# Side-chain replacements in a minibinder against a cyclophilin-like protein

The target was the cyclophilin TM1367-like domain-containing protein from Vulcanisaeta.

Target sequence, possibly one domain of the protein: MQLSGDFRVMNVKGTDYKGIVRLEMSSESGVSLALEYPRDVIGVDIKQGDNVKVSISNEKDPNYASNWDVYMNGVVYYVGGNIIKISIGGLIMDVNNFKNDVKVGEKVYIGLKVLK

Starting binder sequence: SLEEVMKQALAKEGISYDDAKNDPNFDVERDGDTITVFDKDAKIQYKLTKEGDSYILDKSLYDDDLGEFPLVGVERIPIQ

Here is the predicted structure of the unmutated complex.
């Protein structure tokens, strides 16, 4: 799986879990992301209206500490029509309208960089 | 100094590094250019590594089922 692009945070929603928010982000290409984000624990604030650079790759970035504000690993657990679901230690990321071949069981690395 | 940078980083989280070294709810390990502090109650690991002319602070969540830290907040601290 290989996804890279700039996304705008459209919504930040509360969840039933304290300190965890649901980020909803969209790109101009029509790809959208929804992420269960443990904002309070990680301490990197991502707000509605922010622009966020996103990378999803099967290969770990050896320069992750220089390139990203948040760096995660996960496993693809569902591939359906227009949706891919990734588990990040039990937190869920939905990827909508992504058209590349992806298999259940792929290990992925996810980078987020808040842009100014 | 590695220990001073870790002490300052933990103080921002409300954690005394010196108290944590003697607290059974924390695991504090030092291995060369790396200090690791694991908060057992919160399941949060703070890992500070000296790499070249910078310190890298990783703040991670531990997942008991995976035995790993799937989510990391990252800070690069230049040595001045």
């Amino acid at each position: 799986m290989q996804l890279s692009g700039d996304f705008r945070v459209m919504n930040v929603k509360g969840t039933d879990y304290k300190g965890i928010v649901r980020l909803e982000m969209s790109s101009e290409s029509g790809v959208s992301l929804a992420l269960e984000y443990p904002r309070d624990v990680i301490g990197v604030d991502i707000k509605q209206g922010d622009n966020v650079k996103v990378s999803i790759s099967n290969e770990k970035d050896p320069n992750y500490a220089s390139n990203w504000d948040v760096y995660m690993n996960g496993v693809v657990y569902y591939v359906g029509g227009n949706i891919i679901k990734i588990s990040i230690g039990g937190l869920i990321m939905d990827v909508n309208n992504f058209k590349n071949d992806v298999k259940v069981g792929e290990k992925v690395y996810i980078g987020l960089k808040v842009l100014k | 100094s590695l220990e001073e940078v870790m002490k300052q980083a933990l103080a921002k989280e409300g954690i005394s590094y010196d108290d944590a070294k003697n607290d059974p709810n924390f695991d504090v390990e030092r291995d060369g250019d790396t200090i690791t502090v694991f908060d057992k109650d919160a399941k949060i690991q703070y890992k500070l590594t000296k790499e070249g002319d910078s310190y890298i602070l990783d703040k991670s969540l531990y997942d008991d089922d995976l035995g790993e830290f799937p989510l990391v907040g990252v800070e690069r601290i230049p040595i001045q």

All structures and changes in binding described here were computed, and none was measured.

## Binder strands 4 and 5

Under G73I, in binder strand 5, predicted binding to the target was worse. Isoleucine added a branched side chain where glycine had none, but neither design could be placed reliably on the target, so no contact explained the loss. The start remained the parent sequence, the best design so far and the basis of the next variant.

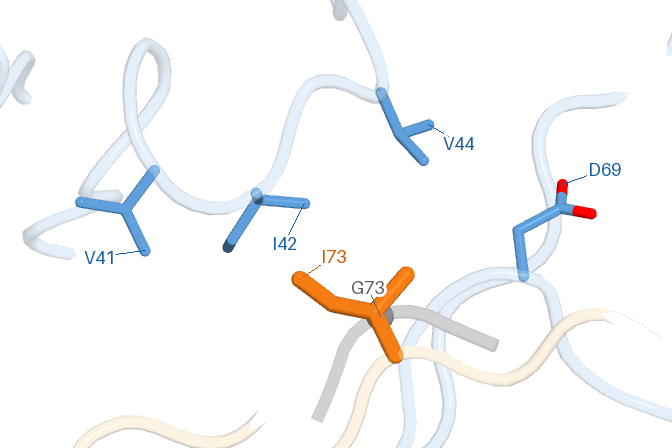
Binder G73I is shown with the old side chain gray, the new one orange, and target V41, I42, V44 and D69 blue. Only one of the repeated predictions is pictured each time, with dashes for its possible hydrogen bonds; the text goes by what most predictions agree on, which may be fewer bonds.

After I56L and D63L, both in strand 4, the binder was predicted to hold the target more loosely than the parent sequence did. One replacement reshaped a hydrophobic side chain and the other removed a charge. The binding mode stayed uncertain, and their effects could not be separated.

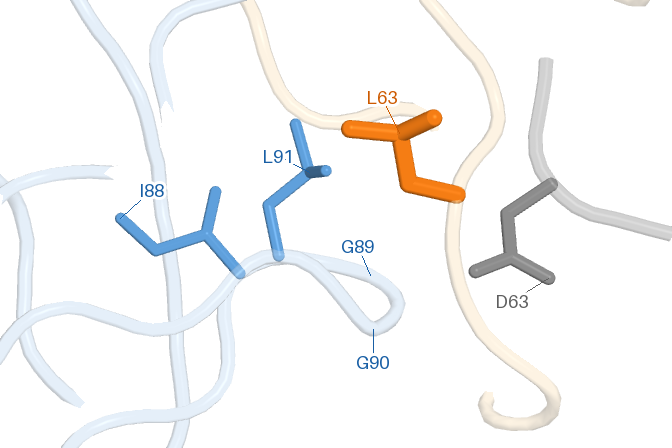
Binder D63L is shown with target I88, G89, G90 and L91.

L71I in binder strand 5 was expected to leave affinity about intact. Moving the side chain's branch point closer to the backbone produced no well-defined complex, and the replacement was not kept.

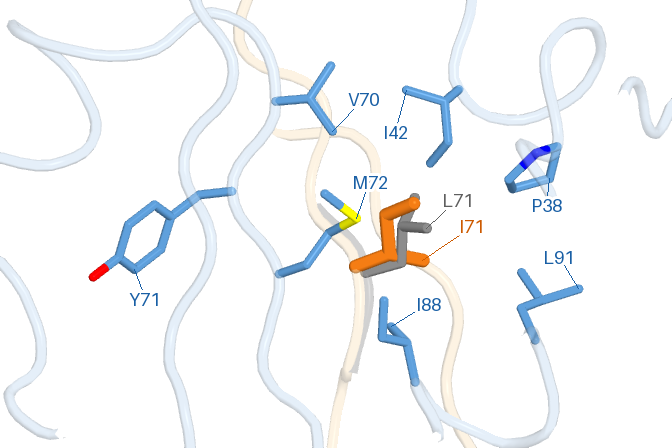
Binder L71I is shown among target residues including P38, I42, Y71 and M72.

D63H was evaluated for its effect on binding, and the computed call was unfavorable. A small acid became a larger, mostly neutral ring, but without a trustworthy structure the cause remained open.

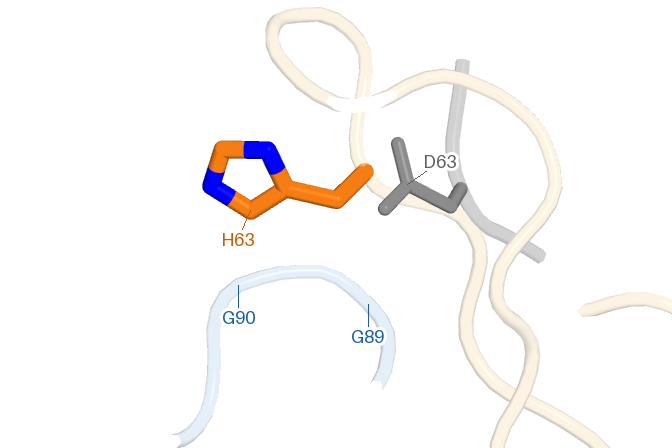
Binder D63H is shown beside target G89 and G90.

The predicted verdict on L61F with V74L was reduced binding. Both enlarged a hydrophobic side chain, in strands 4 and 5 respectively. Again there were no dependable contacts to interpret, and the start remained the parent sequence.

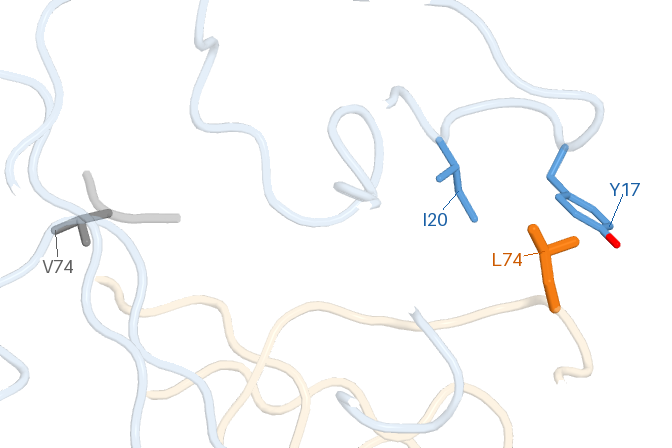
Binder V74L is shown near target Y17 and I20, with the old binder laid onto the new pose.

## Along strand 5, from position 70 to 76

Under P70Y, predicted binding was far better, and this variant became the parent sequence. The binder now had a well-defined place on the target, with its Y70 resting against target G74, I88 and G89. Glycines leave the backbone exposed, which probably suited a flat aromatic ring. Removing proline also restored a backbone NH and may have let strand 5 take a more regular shape.

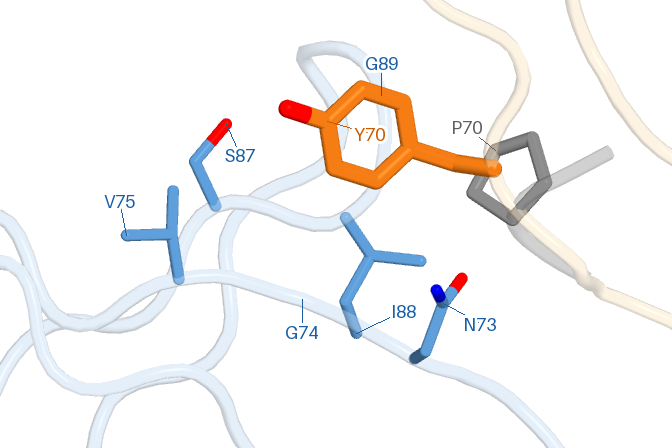
Binder P70Y is shown with target N73, G74, V75, S87, I88 and G89.

After V74F and R76V, the modelled binder held on far more loosely than the parent sequence did. Binder V74 had lain against target Y64 and A65, and binder R76 against A65 and S66 of the same target helix. The variant no longer docked reliably. The ring may have crowded the helix, or valine may have lacked arginine's reach.

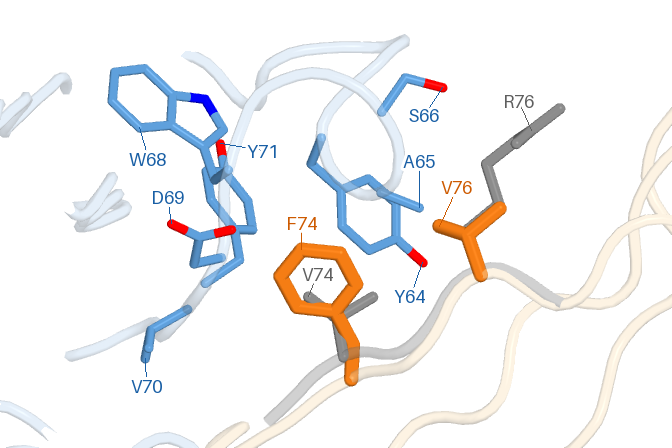
Binder V74F and R76V are laid onto the earlier design's pose, near target Y64, A65, S66 and Y71.

V74K in the binder was expected to lower affinity sharply. Valine's contacts with target Y64 and A65 gave way to an uncertain binding mode. A long, charged lysine was probably a poor match for a site that had accommodated a compact nonpolar group.

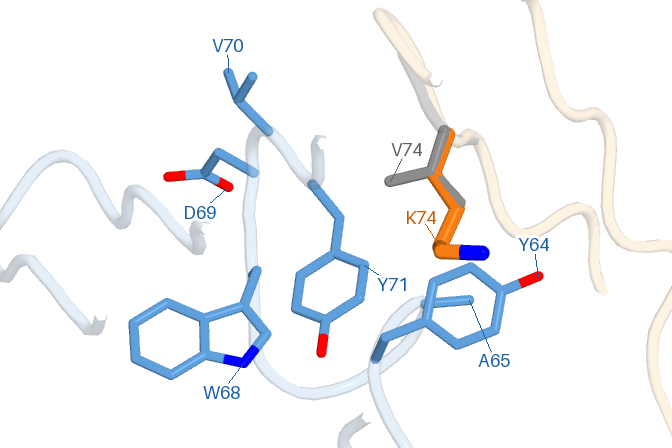
Binder V74K is laid onto the earlier design's pose, near target Y64, A65, D69 and Y71.

## Around target G89, V41, I42 and Y64

D63L with V72I was evaluated next, and the predicted effect was strongly unfavorable. In the parent sequence, binder D63 touched target G89 and binder V72 touched target I42, whereas the variant had no settled position. D63L had now appeared in two losing pairs, which cast suspicion on it without isolating it.

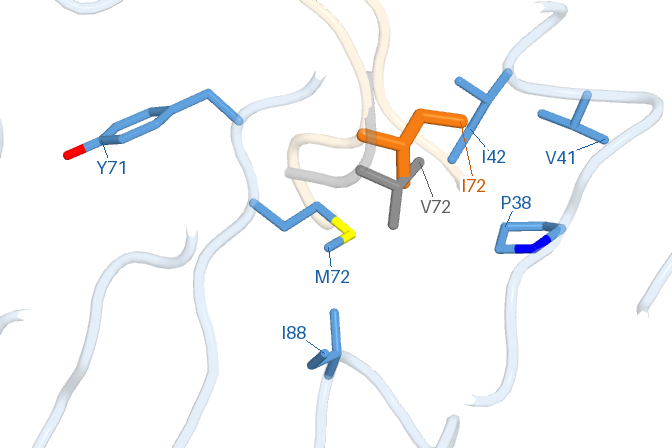
Binder V72I is shown with target P38, V41, I42, Y71, M72 and I88.

The computed verdict on D63N was essentially unchanged binding. Where aspartate had rested against target G89, asparagine made a hydrogen bond to that residue's backbone. Set beside the histidine and leucine variants, this suggested that a small polar shape mattered more than negative charge. The new bond brought no clear advantage, and D63 stayed.

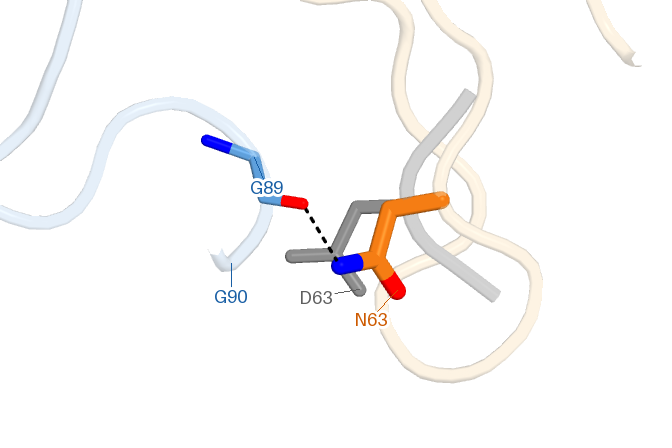
Binder D63N is shown beside target G89 and G90.

Under V72L, modelled binding was worse. Valine had sat against target I42, whereas leucine only grazed it and nearby target residues, including P38, V41, M72 and L91. Elsewhere, binder L61 gained contact with target G89 and binder Y70 with target V75, while binder I56 lost target Y64. Glancing contacts apparently did not make up for a steady one.

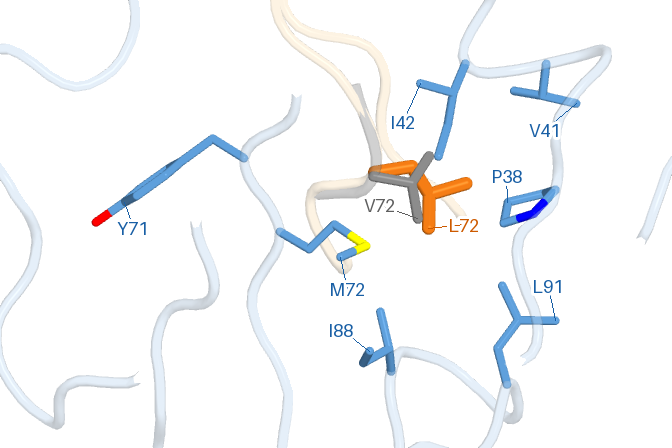
Binder V72L is shown among target residues including P38, V41, I42, M72 and L91.

After V74I, the binder was predicted to grip the target more loosely than the parent sequence did. Isoleucine kept target Y64 and reached target D69, V70 and Y71, but gave up A65, and binder R76 lost target S66. Even one extra carbon seemed to disturb the fit against the target helix, consistent with the other losses involving larger residues here.

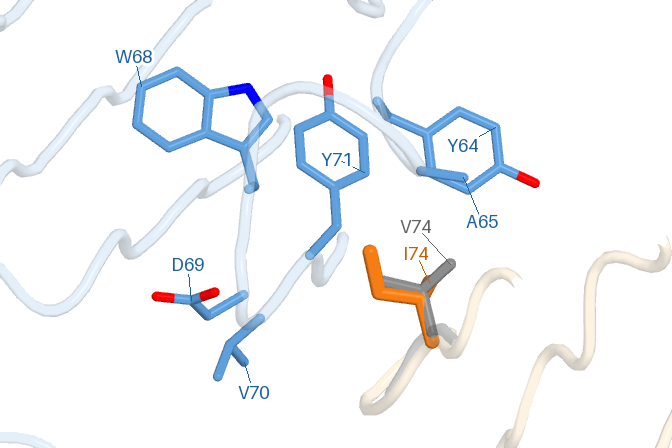
Binder V74I is shown with target Y64, A65, W68, D69, V70 and Y71.

L61F in the binder was expected to lower affinity greatly. Leucine had leaned on target V41, and with phenylalanine no convincing complex emerged. The rigid ring was probably too bulky for this spot, despite being hydrophobic. The parent sequence still carried P70Y alone.

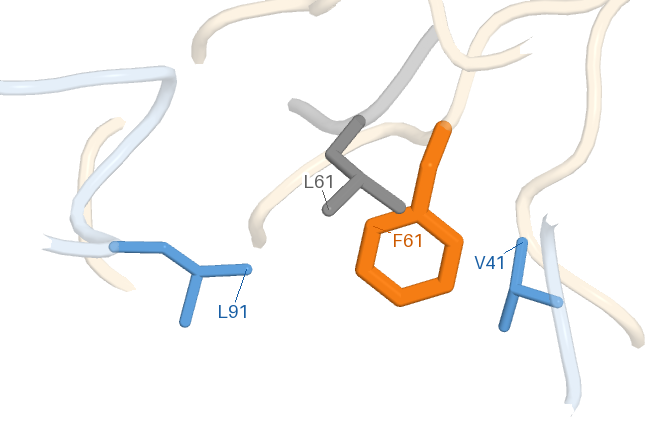
Binder L61F is shown with target V41 and L91.

## The binder's loop, strands and first helix

I15L with V72I was evaluated for its effect on binding, and the computed call was favorable, so both entered the parent sequence. Loop position 15 had no lasting target contact before or after, while binder residue 72 shifted from target I42 to V41. Binder K59 also gained target V41, binder L61 gained target L91, and binder G73 formed a backbone-to-backbone hydrogen bond with target Y71. Binder I56 lost target Y64.

The pair may have seated strand 5 better against the target's strand, but neither replacement could be credited alone. V72I had fared very poorly alongside D63L, so its partner evidently mattered.

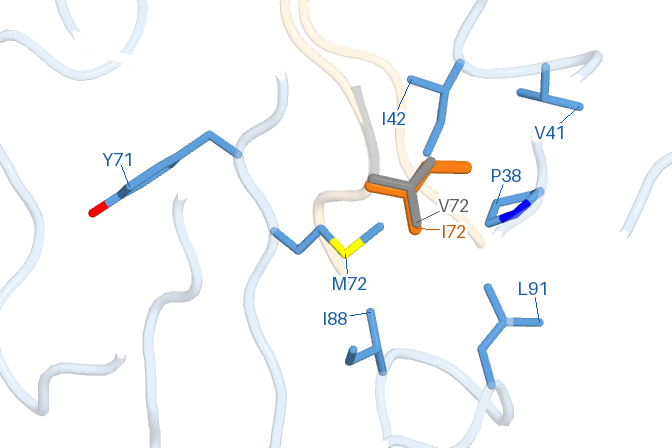
Binder V72I is shown among target residues including V41, I42, Y71 and L91.

The predicted verdict on L71P with I72L was greatly reduced binding. Binder L71 had nestled against target Y71 and M72 and hydrogen-bonded through its backbone to target N73, while binder I72 had touched target V41. The variant could not be positioned with confidence. Proline lacks a backbone NH and may have broken the strand pairing, although leucine at 72 had already been unfavorable by itself.

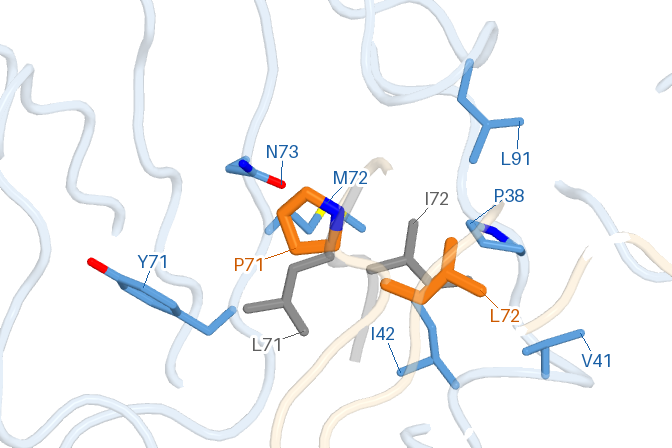
Binder L71P and I72L are laid onto the earlier design's pose, near target V41, Y71, M72 and N73.

Under D58E, in strand 4, predicted binding was worse, and D58 was retained. Both acids touched target Y64 and hydrogen-bonded to it, so the local contacts did not explain the difference. Binder R76 did lose target A65, suggesting that the longer glutamate nudged the binder's position on that helix.

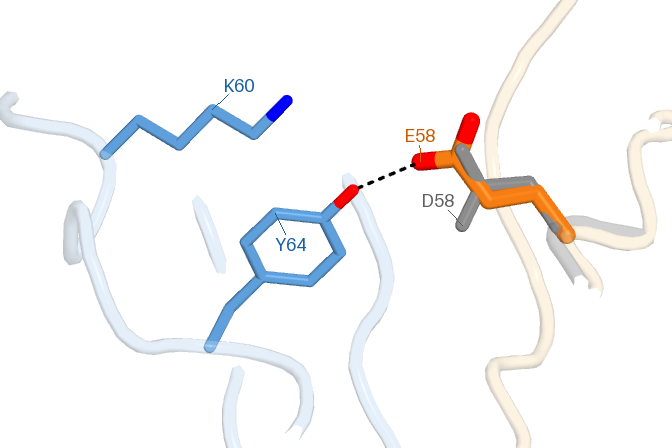
Binder D58E is shown with target K60 and Y64.

After E13L, in helix 1, the binder was predicted to hold the target more tightly than the parent sequence did, and the replacement was kept. Glutamate had only brushed target V41, whereas leucine settled against it. Binder K59 gained a hydrogen bond to the backbone of target I42 and binder Y70 reached target V75, although binder I72 lost target V41. A nonpolar side chain was probably a better cover for that valine than a charged one.

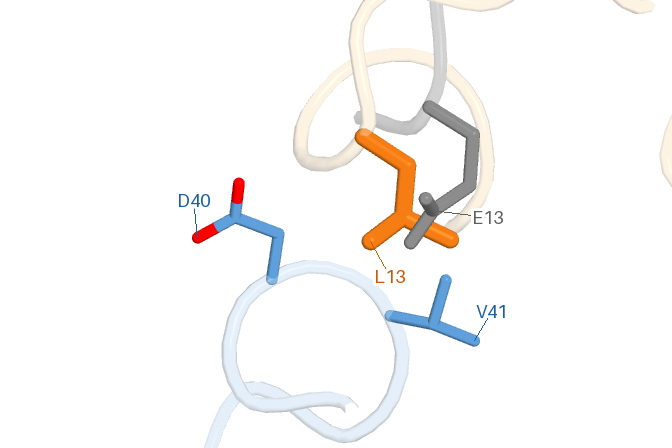
Binder E13L is shown beside target D40 and V41.

## The interface as a whole

The best design overall carried E13L, I15L, P70Y and V72I. It was predicted to bind far better than the start, through a confidently modelled interface.

Final binder sequence: SLEEVMKQALAKLGLSYDDAKNDPNFDVERDGDTITVFDKDAKIQYKLTKEGDSYILDKSLYDDDLGEFYLIGVERIPIQ

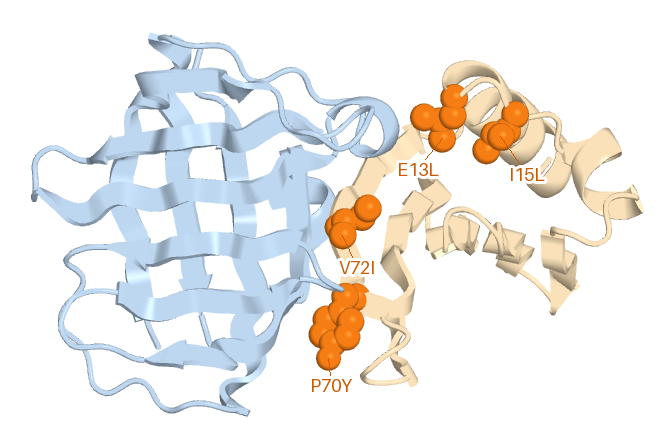
The final complex is shown with the target pale blue, the binder pale orange, and side chains that differ from the start as orange spheres.

The predictions favored a binder strand that paired with the target, joining the backbones of binder L71 and G73 to target N73 and Y71. At one end of that strand they favored an aromatic residue, binder Y70, over the target surface around G74, I88 and G89. At the other, compact V74 and long R76 met the target helix from Y64 to S66, supported by binder I56 and the short acid D58.

Around target V41, the predictions favored nonpolar cover from binder L13, alongside binder I44 and K59, whose lysine also hydrogen-bonded to the target backbone. Near target G89, they favored leucine at binder position 61 and a small polar residue, aspartate or asparagine, at 63. At 72, the best designs carried beta-branched valine or isoleucine.

The choices to avoid, by these predictions, were larger or charged residues at binder position 74, phenylalanine at 61, leucine at 72, glutamate at 58 or 13, and probably proline at 70 or 71 and bulk at 63 or 73. Added hydrophobicity appeared to help only where its shape matched the target surface.